# Designing a minibinder against a bacterial nucleotidyltransferase domain

Our target was a bacterial nucleotidyltransferase domain-containing protein.

Target sequence: MTDLSITPDDLAVCRRSAQRLREQDREAEVARRAETWRLACVAAGLLRERFDATRVVVFGSLADQERSFTRWSDVDIAAWGISPADTFRALGAVMDISDAPLVNLVDVNTCTASLLETIERDGIDV

Starting binder sequence: SRRRRRRRRLERLRERQKRRLKRVYEEGLEIIDKAVDQVDDEEEKEELYEFLSSKFQDLLYELKQKLRKELKKEEQ

The two are predicted to dock like this:
Amino acid sequence: MTDLSITPDDLAVCRRSAQRLREQDREAEVARRAETWRLACVAAGLLRERFDATRVVVFGSLADQERSFTRWSDVDIAAWGISPADTFRALGAVMDISDAPLVNLVDVNTCTASLLETIERDGIDV
Amino acid sequence: SRRRRRRRRLERLRERQKRRLKRVYEEGLEIIDKAVDQVDDEEEKEELYEFLSSKFQDLLYELKQKLRKELKKEEQ
């Protein structure tokens, strides 16, 4: 046996395998985004019902379809209207919603102006 | 396989990161509550709580950014 070349069929098999892996990764990302949006809605409801938030915005990678949303990506949530006396406890309550993904609360009254500008420009109201 | 070993390593890292975040949150809340309890005037209590809460929120935000960078390095 002295075949020193890769056949067209061998190359096609390798290409199909690579395409299958990429498709599986895309399908996983779509499902992950959908499930994570459900978690973001849970967080928004909690913030409104328990902490009197008047506006809740999702930002970061979940809000941006052009960015990767991996198994390790966080949920970034901004909130308006929470009393300063409640904000730290609200952060803890939101953190406890999920082990993966982590759900992060930003109180817009304490964030940097640069971050607030990004949130208002790119964020999605929930 | 290599993909499974990498995933397990990242899972362990995220578990440690979550525990670290939760511990910092819990210790921060305890410090705030203790400091506020030492003040008698209600208006002063609220001011102290708001001040400390703001600083601990900043600290947790900074910690989260550091942990995101750590995770990104491990994904490579």
């Amino acid at each position: 046996m002295t075949d020193l070349s890769i056949t067209p069929d061998d190359l096609a098999v390798c290409r199909r395998s690579a395409q299958r892996l990429r498709e599986q990764d895309r399908e996983a990302e779509v499902a992950r985004r959908a499930e994570t949006w459900r978690l973001a809605c849970v967080a928004a409801g909690l913030l409104r019902e328990r902490f009197d938030a008047t506006r809740v915005v999702v930002f970061g990678s979940l809000a941006d379809q052009e960015r990767s949303f991996t198994r390790w990506s966080d949920v970034d949530i901004a909130a308006w209207g929470i009393s300063p006396a409640d904000t730290f406890r609200a952060l803890g309550a939101v953190m406890d919603i999920s082990d993966a993904p982590l759900v992060n609360l930003v109180d817009v009254n304490t964030c940097t102006a640069s971050l607030l500008e990004t949130i208002e420009r790119d964020g999605i109201d929930v | 396989s290599r993909r499974r070993r990498r995933r397990r390593r990242l899972e362990r890292l995220r578990e440690r990161q979550k525990r670290r975040l939760k511990r910092v949150y819990e210790e921060g809340l305890e410090i705030i509550d203790k400091a506020v309890d030492q003040v008698d005037d209600e208006e002063e209590k609220e001011e102290l709580y708001e001040f400390l809460s703001s600083k601990f929120q900043d600290l947790l935000y900074e910690l989260k950014q550091k942990l995101r960078k750590e995770l990104k390095k491990e994904e490579q």

Every structure and every change in binding here was computed rather than measured.

## The binder's first helix and its neighbors

We began with R7→E + K18→G + Y25→E, all on the binder's first helix. R7 had lain against the target's like-charged R71, K18 had formed a salt bridge with target D99, and Y25 had covered target F88, L91, G92 and M95. The combination was predicted to be strongly unfavorable for binding. The binder shifted position, and none of the new residues kept a steady contact. Putting a charge against that hydrophobic patch plausibly contributed.

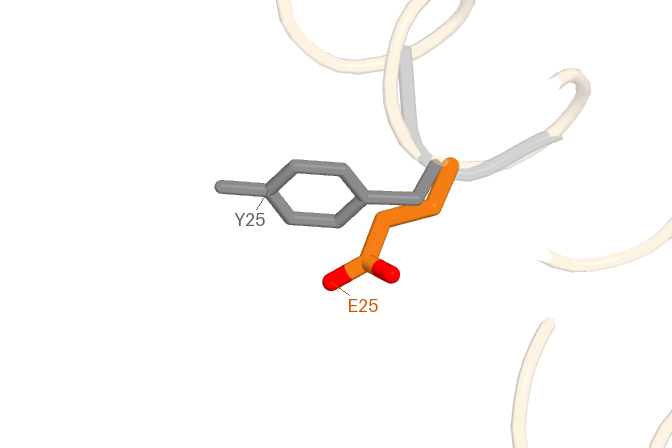
Y25→E, with the old binder laid onto the new pose, the old side chain gray and the new orange; target residues, otherwise blue, are too distant to appear. Here and below, any dashes link polar atoms that lie close in one sampled model; some don't hold up in repeat predictions, and the text doesn't count them.

Next came K18→E + Y49→F + E75→Q. Besides K18's link to target D99, this involved Y49, hydrogen-bonded to the backbone of target A85, and E75, resting on target W72. What this mutant did to predicted binding, relative to the running best, was reduce it sharply. No reliable complex emerged. Repulsion between E18 and target D99 was one possible cause.

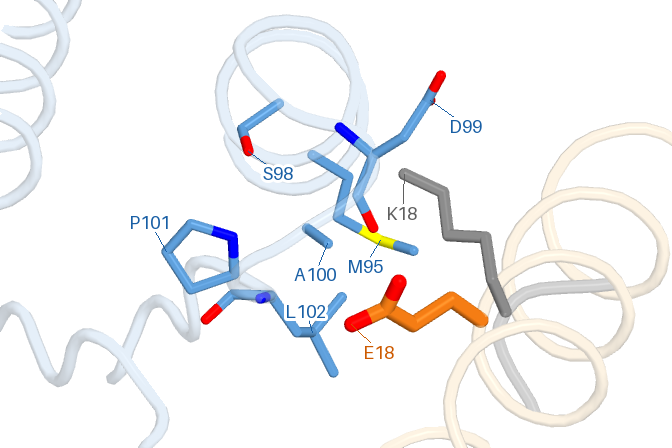
K18→E, with target M95, S98, D99 and L102.

In L21→K + L29→D + D58→E, the main contact at stake was L29's, against target F88 and R89. L21 had only grazed target M95 and L102, and D58 target T110. The mutant behaved in the prediction as a severely compromised binder, with no dependable placement. An aspartate probably made a poor partner for the target's F88 ring.

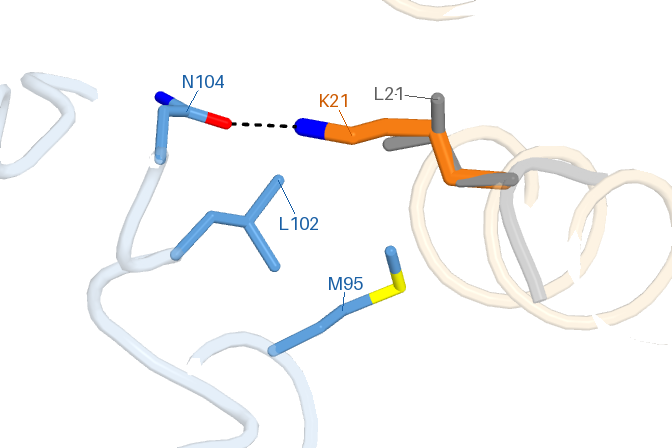
L21→K, with target M95, L102 and N104.

## The target's W72 and D74 loop

The mutant L10→E + E11→L + R68→A changed both helices. L10 and E11 had leaned on target W72, while R68 had paired with target D74 and D76. In terms of predicted binding, it left the binder far inferior to the running best. Its position became uncertain, perhaps partly because alanine offered those acids neither reach nor charge.

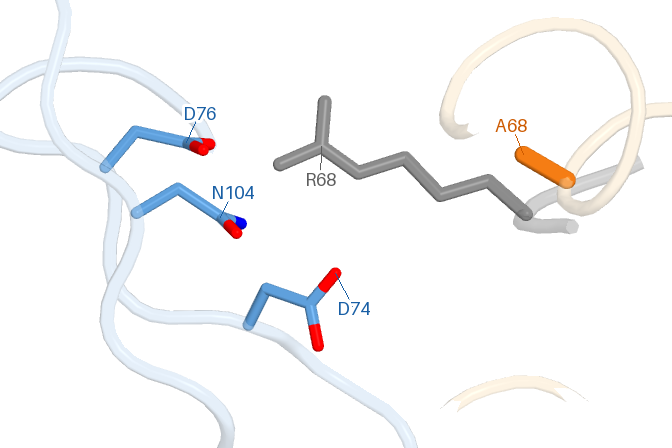
R68→A, with target D74, D76 and N104.

R14→M stood alone, replacing an arginine that had formed a salt bridge with target D74 and touched L102. It was computed to be strongly unfavorable for binding, and the binder could not be placed reliably. Methionine kept a long side chain, so the arginine's charged, hydrogen-bonding tip was probably what mattered.

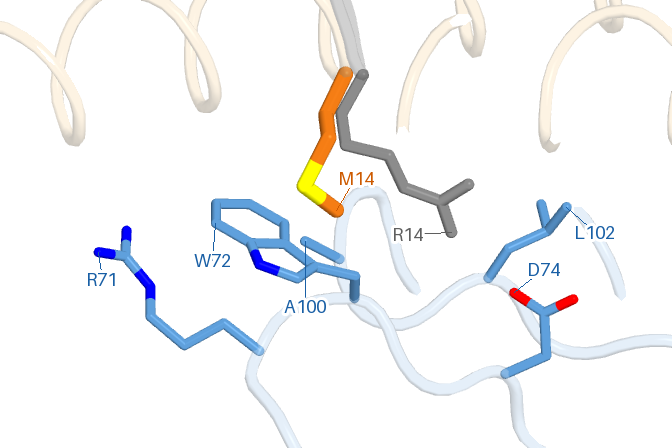
R14→M, with target R71, W72, D74 and L102.

## Around the target's F88

With R3→H + L10→A + F56→D, three sites were involved: R3 had paired with target D25, L10 had touched target W72, and F56 had met target F88. What the mutant did to modelled binding was reduce it greatly. No trustworthy arrangement remained. Trading an aromatic ring for a carboxylate beside F88 seemed costly, though it was never tested alone.

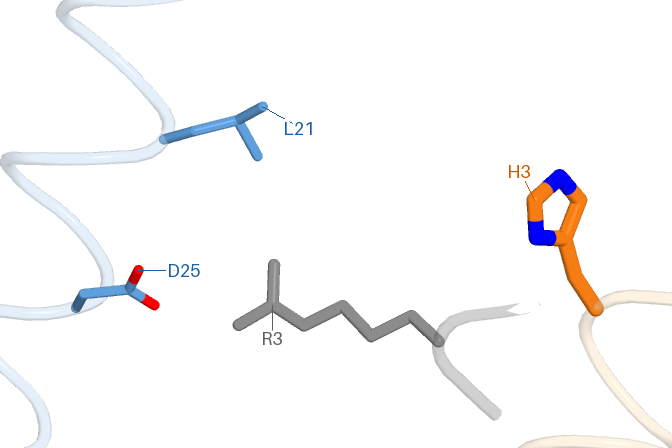
R3→H, with the mutant laid onto the earlier design's pose, beside target L21 and D25.

S53→Y + L60→A + L71→V + E75→D ran along the second helix. S53 had brushed target P84 and F88, L60 had rested on target F88 and L91, and L71 and E75 had touched target W72. The mutant behaved as a much poorer binder in the prediction, without a settled placement. Crowding at position 53 or thinner packing elsewhere could have been responsible. The starting design was still the running best.

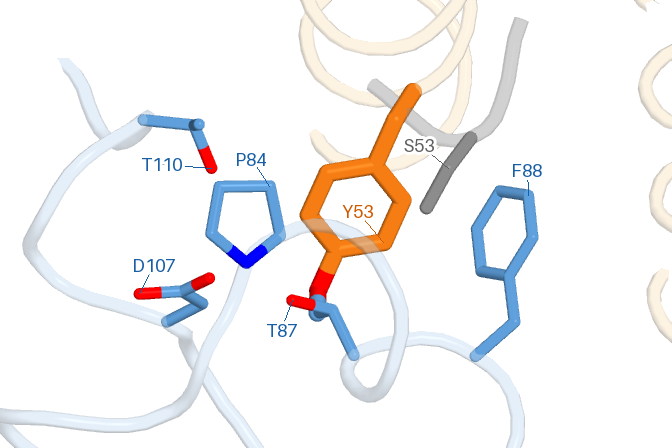
S53→Y, with target P84, T87, F88, D107 and T110.

G28→S added a small side chain where the first helix had scarcely reached target F88. In terms of predicted binding, it made the binder superior to the running best, and it was carried forward. S28 now sat against F88. Elsewhere, binder K18 and K22 gained packing on target M95 and S53 bonded to the backbone of target P84, while Y25 and Y49 lost their hydrogen bonds to the target backbone. Serine probably filled a small gap and adjusted the fit.

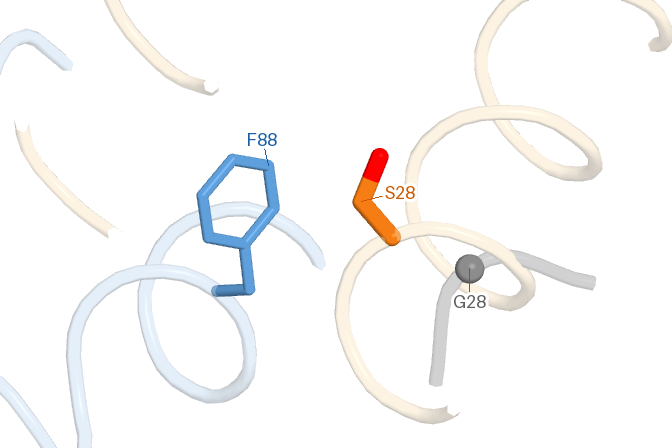
G28→S, with target F88.

On that background came Y25→K + I32→M + R68→F. Y25 had covered target L91, G92 and M95, I32 had touched target F88, and R68 had held target D74 and D76. The set was predicted to be strongly unfavorable for binding. K25 still packed and even paired with target D96, and M32 stayed on F88, but F68 only skimmed target W72. The new salt bridge apparently could not repay the losses.

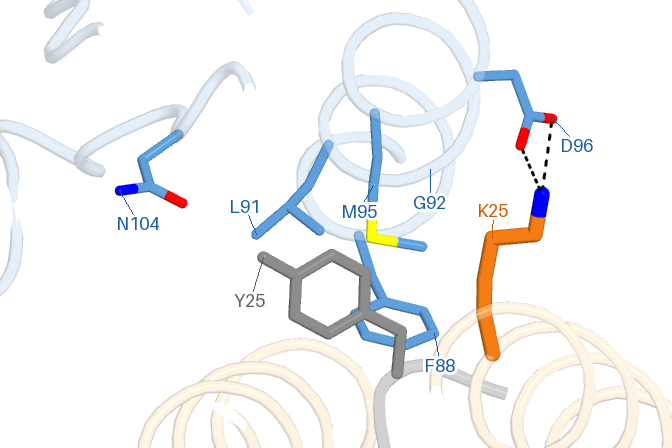
Y25→K, with target F88, G92, M95 and D96.

In E11→Y + Y25→F + Y49→R + L71→M, Y25 lost its hydroxyl over the same patch. E11 and L71 had touched target W72, and Y49 target P84 and A85. What this did to computed binding, relative to the running best, was reduce it. All four replacements kept their partners, so the local contacts explained little. Farther off, binder R3 let go of target D25, and R7 of target R71 and W72.

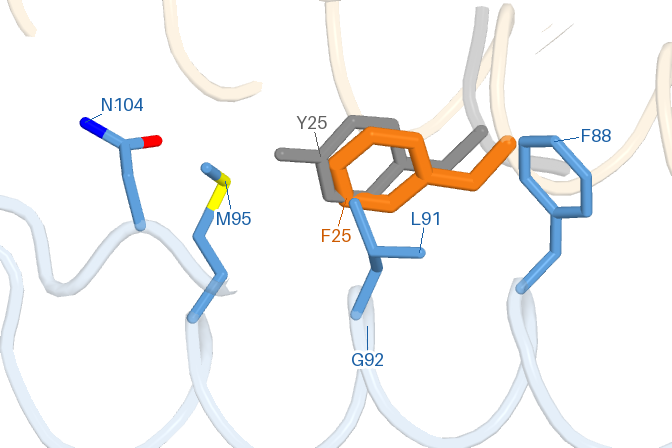
Y25→F, with target F88, L91, G92 and M95.

## The target's acidic residues and the P84 edge

K22→E + D33→K + E50→Y + R68→W altered four charges. K22 had paired with target D96, D33 with target R89, and R68 with target D74 and D76, while E50 had touched target P84. The mutant behaved as a badly compromised binder in the prediction, and no convincing complex formed. The reversals at 22 and 33 likely set like charges face to face, on top of the loss of R68.

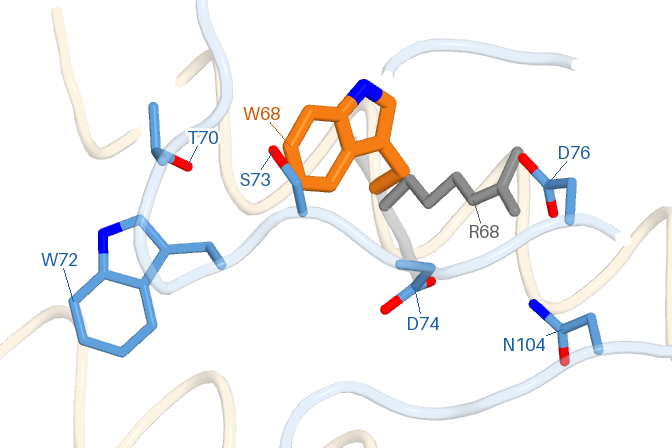
R68→W, with target W72, D74, D76 and N104.

Then came E50→K + K64→R + R68→H + E75→D, at positions that had faced target P84, N104, the D74 and D76 pair, and W72, respectively. For predicted binding, this left the binder inferior to the running best. K50 stayed on P84, but H68 and D75 made no lasting contact. R64 took over the salt bridges to D74 and D76, which may have softened the loss.

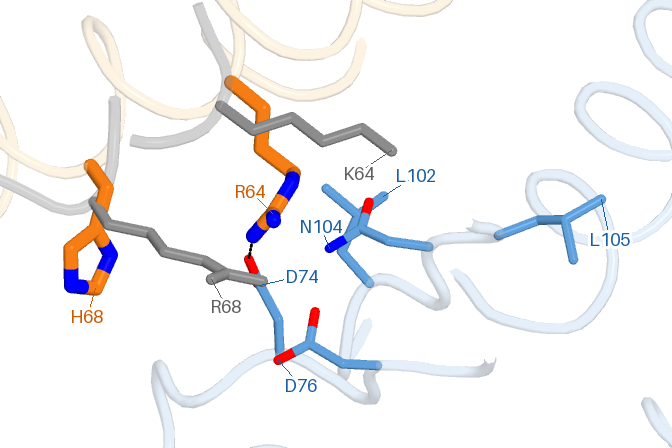
K64→R + R68→H, with target D74, D76, L102 and N104.

E11→R + Y49→N + K64→V + L71→E replaced E11 and L71 on target W72, Y49 on target P84 and A85, and K64 on target N104. It was modelled as strongly unfavorable for binding. N49 bonded to A85's backbone and V64 found target L102, but R11 and E71 hardly reached W72. Looser packing around that tryptophan was a plausible cause.

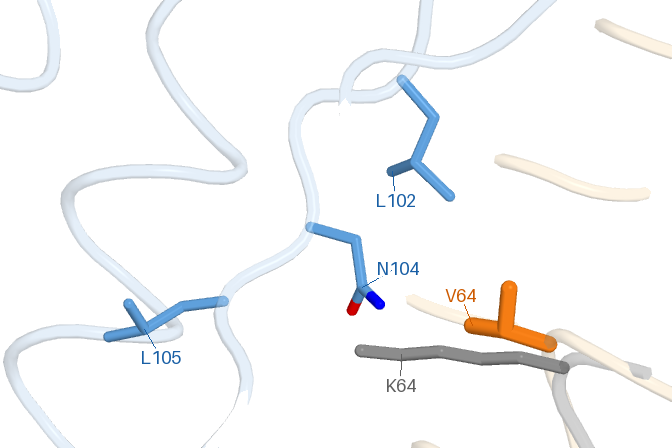
K64→V, with target L102, N104 and L105.

E46→D shortened a second-helix residue that had no stable contact with the target. What it did to predicted binding was essentially nothing, and it was not kept. D46 made no stable contact either, so the target presumably met much the same surface and charge.

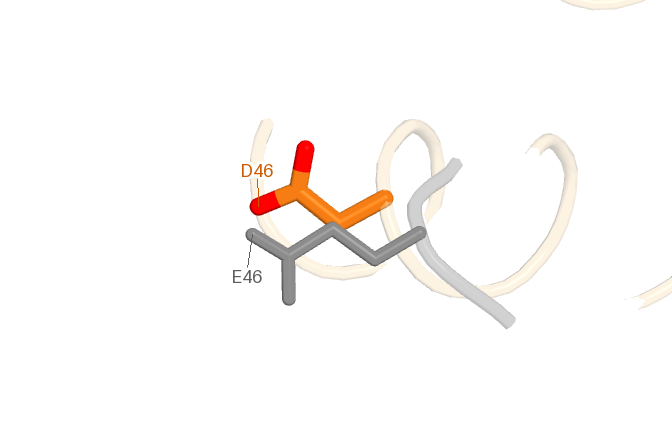
E46→D, with no target residue near enough to be drawn.

K22→L replaced the lysine that had lain on target M95 and paired with D96. The mutant behaved as a severely compromised binder in the computation. Leucine only brushed those residues, and binder K18 also lost its packing on M95. This lone substitution suggested that the site needed what lysine supplied: a long hydrocarbon stem for the methionine and a positive tip for the aspartate.

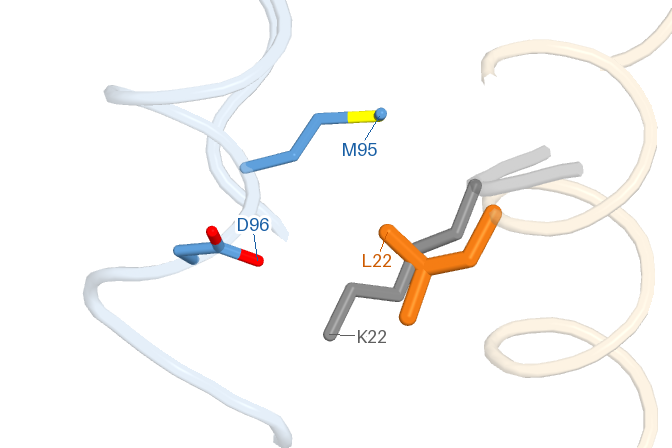
K22→L, with target M95 and D96.

R14→Q + R68→T + L71→Y removed both arginines that had paired with target D74, along with a leucine on target W72. In terms of expected binding, it made the binder far inferior to the running best, still the G28→S design. Q14 and Y71 lay against W72, and T68 scarcely reached D74. Binder K64 picked up a salt bridge to D74, apparently too little to replace the arginines.

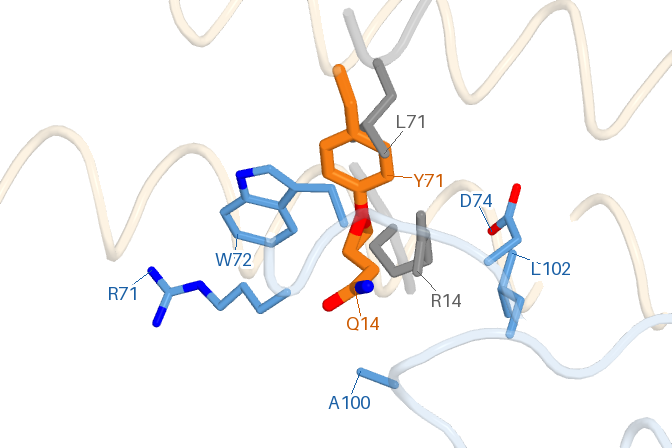
R14→Q + L71→Y, with target R71, W72, D74 and L102.

## From the target's F88 helix to its D99 loop

In R7→N + Y25→W + S53→N, R7 had touched target R71 and W72, Y25 had covered target L91, G92 and M95, and S53 had engaged target P84 and T87. The combination was predicted to be favorable for binding and became the running best. N7 kept W72 without placing a positive charge beside R71. W25 spread over F88, G92 and M95 and hydrogen-bonded to F88's backbone, while N53 added target T110. Less repulsion and fuller packing could both have helped, but no substitution could be credited alone.

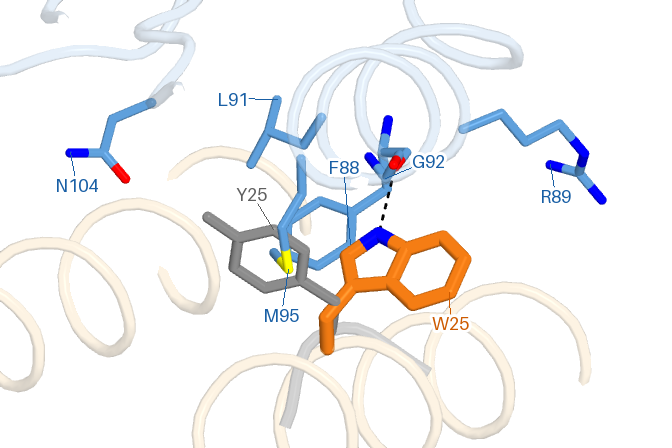
Y25→W, with target F88, L91, G92 and M95.

K18→R + E50→L + K64→T + E75→M followed. K18 had paired with target D99 and bonded to the backbone of M95 and S98; E50, K64 and E75 had met target P84, N104 and W72, respectively. What the mutant did to predicted binding was improve it, and all four substitutions were kept. R18 held target D99 and L102 without those backbone bonds, T64 made little contact, and binder L71 left W72. The contacts did not readily explain the gain, though nonpolar L50 and M75 may have suited the P84 and W72 rings better than glutamates had.

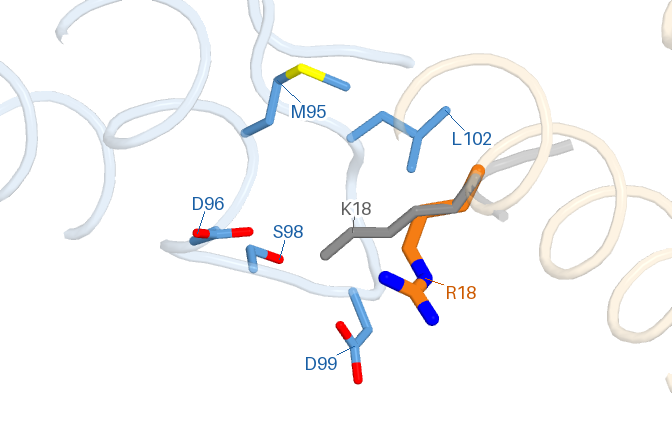
K18→R, with target M95, S98, D99 and L102.

R18→Y exchanged that arginine, lying on target D99 and L102, for an aromatic ring. In terms of predicted binding, it put the binder on par with the running best, and R18 stayed. Y18 gave up the salt bridge but kept the packing and bonded to the backbone of target M95. A positive charge therefore seemed dispensable here when other contacts compensated.

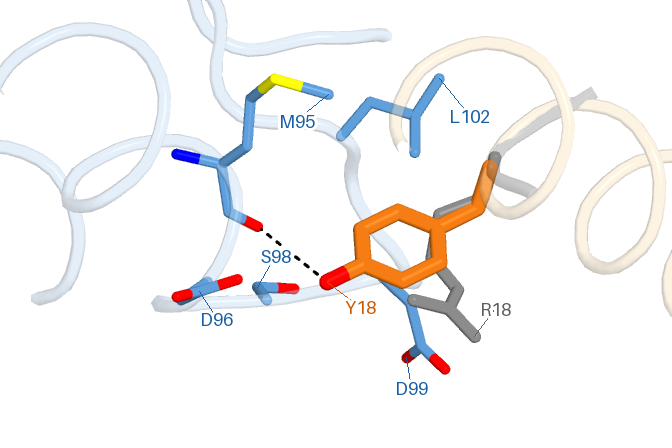
R18→Y, with target M95, S98, D99 and L102.

## The whole interface

The overall best design carried R7→N + K18→R + Y25→W + G28→S + E50→L + S53→N + K64→T + E75→M. It was predicted to bind far better than the start, with a confidently modelled interface.

Final binder sequence: SRRRRRNRRLERLRERQRRRLKRVWEESLEIIDKAVDQVDDEEEKEELYLFLNSKFQDLLYELTQKLRKELKKEMQ

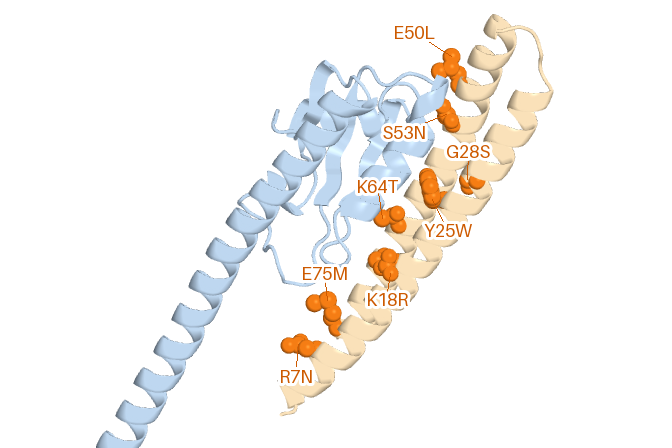
The final complex, with the target pale blue, the binder pale orange and the side chains that differ from the start as orange spheres.

So what did this target want? Around its F88, G92 and M95, the predictions favored close, largely hydrophobic packing: a large aromatic at binder position 25, a small serine at 28, and nonpolar L29, I32, F56 and L60.

Around that core they favored complementary charges on long side chains. The clearest cases, each tested alone, were binder R14 with target D74 and binder K22 with target D96. The best design also kept R68 against target D74 and D76, and D33 against target R89. Every mutant lacking R68 fared worse, though each carried other changes. Position 18 accepted lysine, arginine or tyrosine, all long enough to reach target D99 and L102.

At the edges, on evidence from combined substitutions only, the predictions favored uncharged residues: N7 and M75 on target W72, and L50 and N53 by target P84. They disfavored designs that put charges into the hydrophobic core, reversed the charges of paired residues, or took away the basic side chains facing the target's D74, D76 and D96.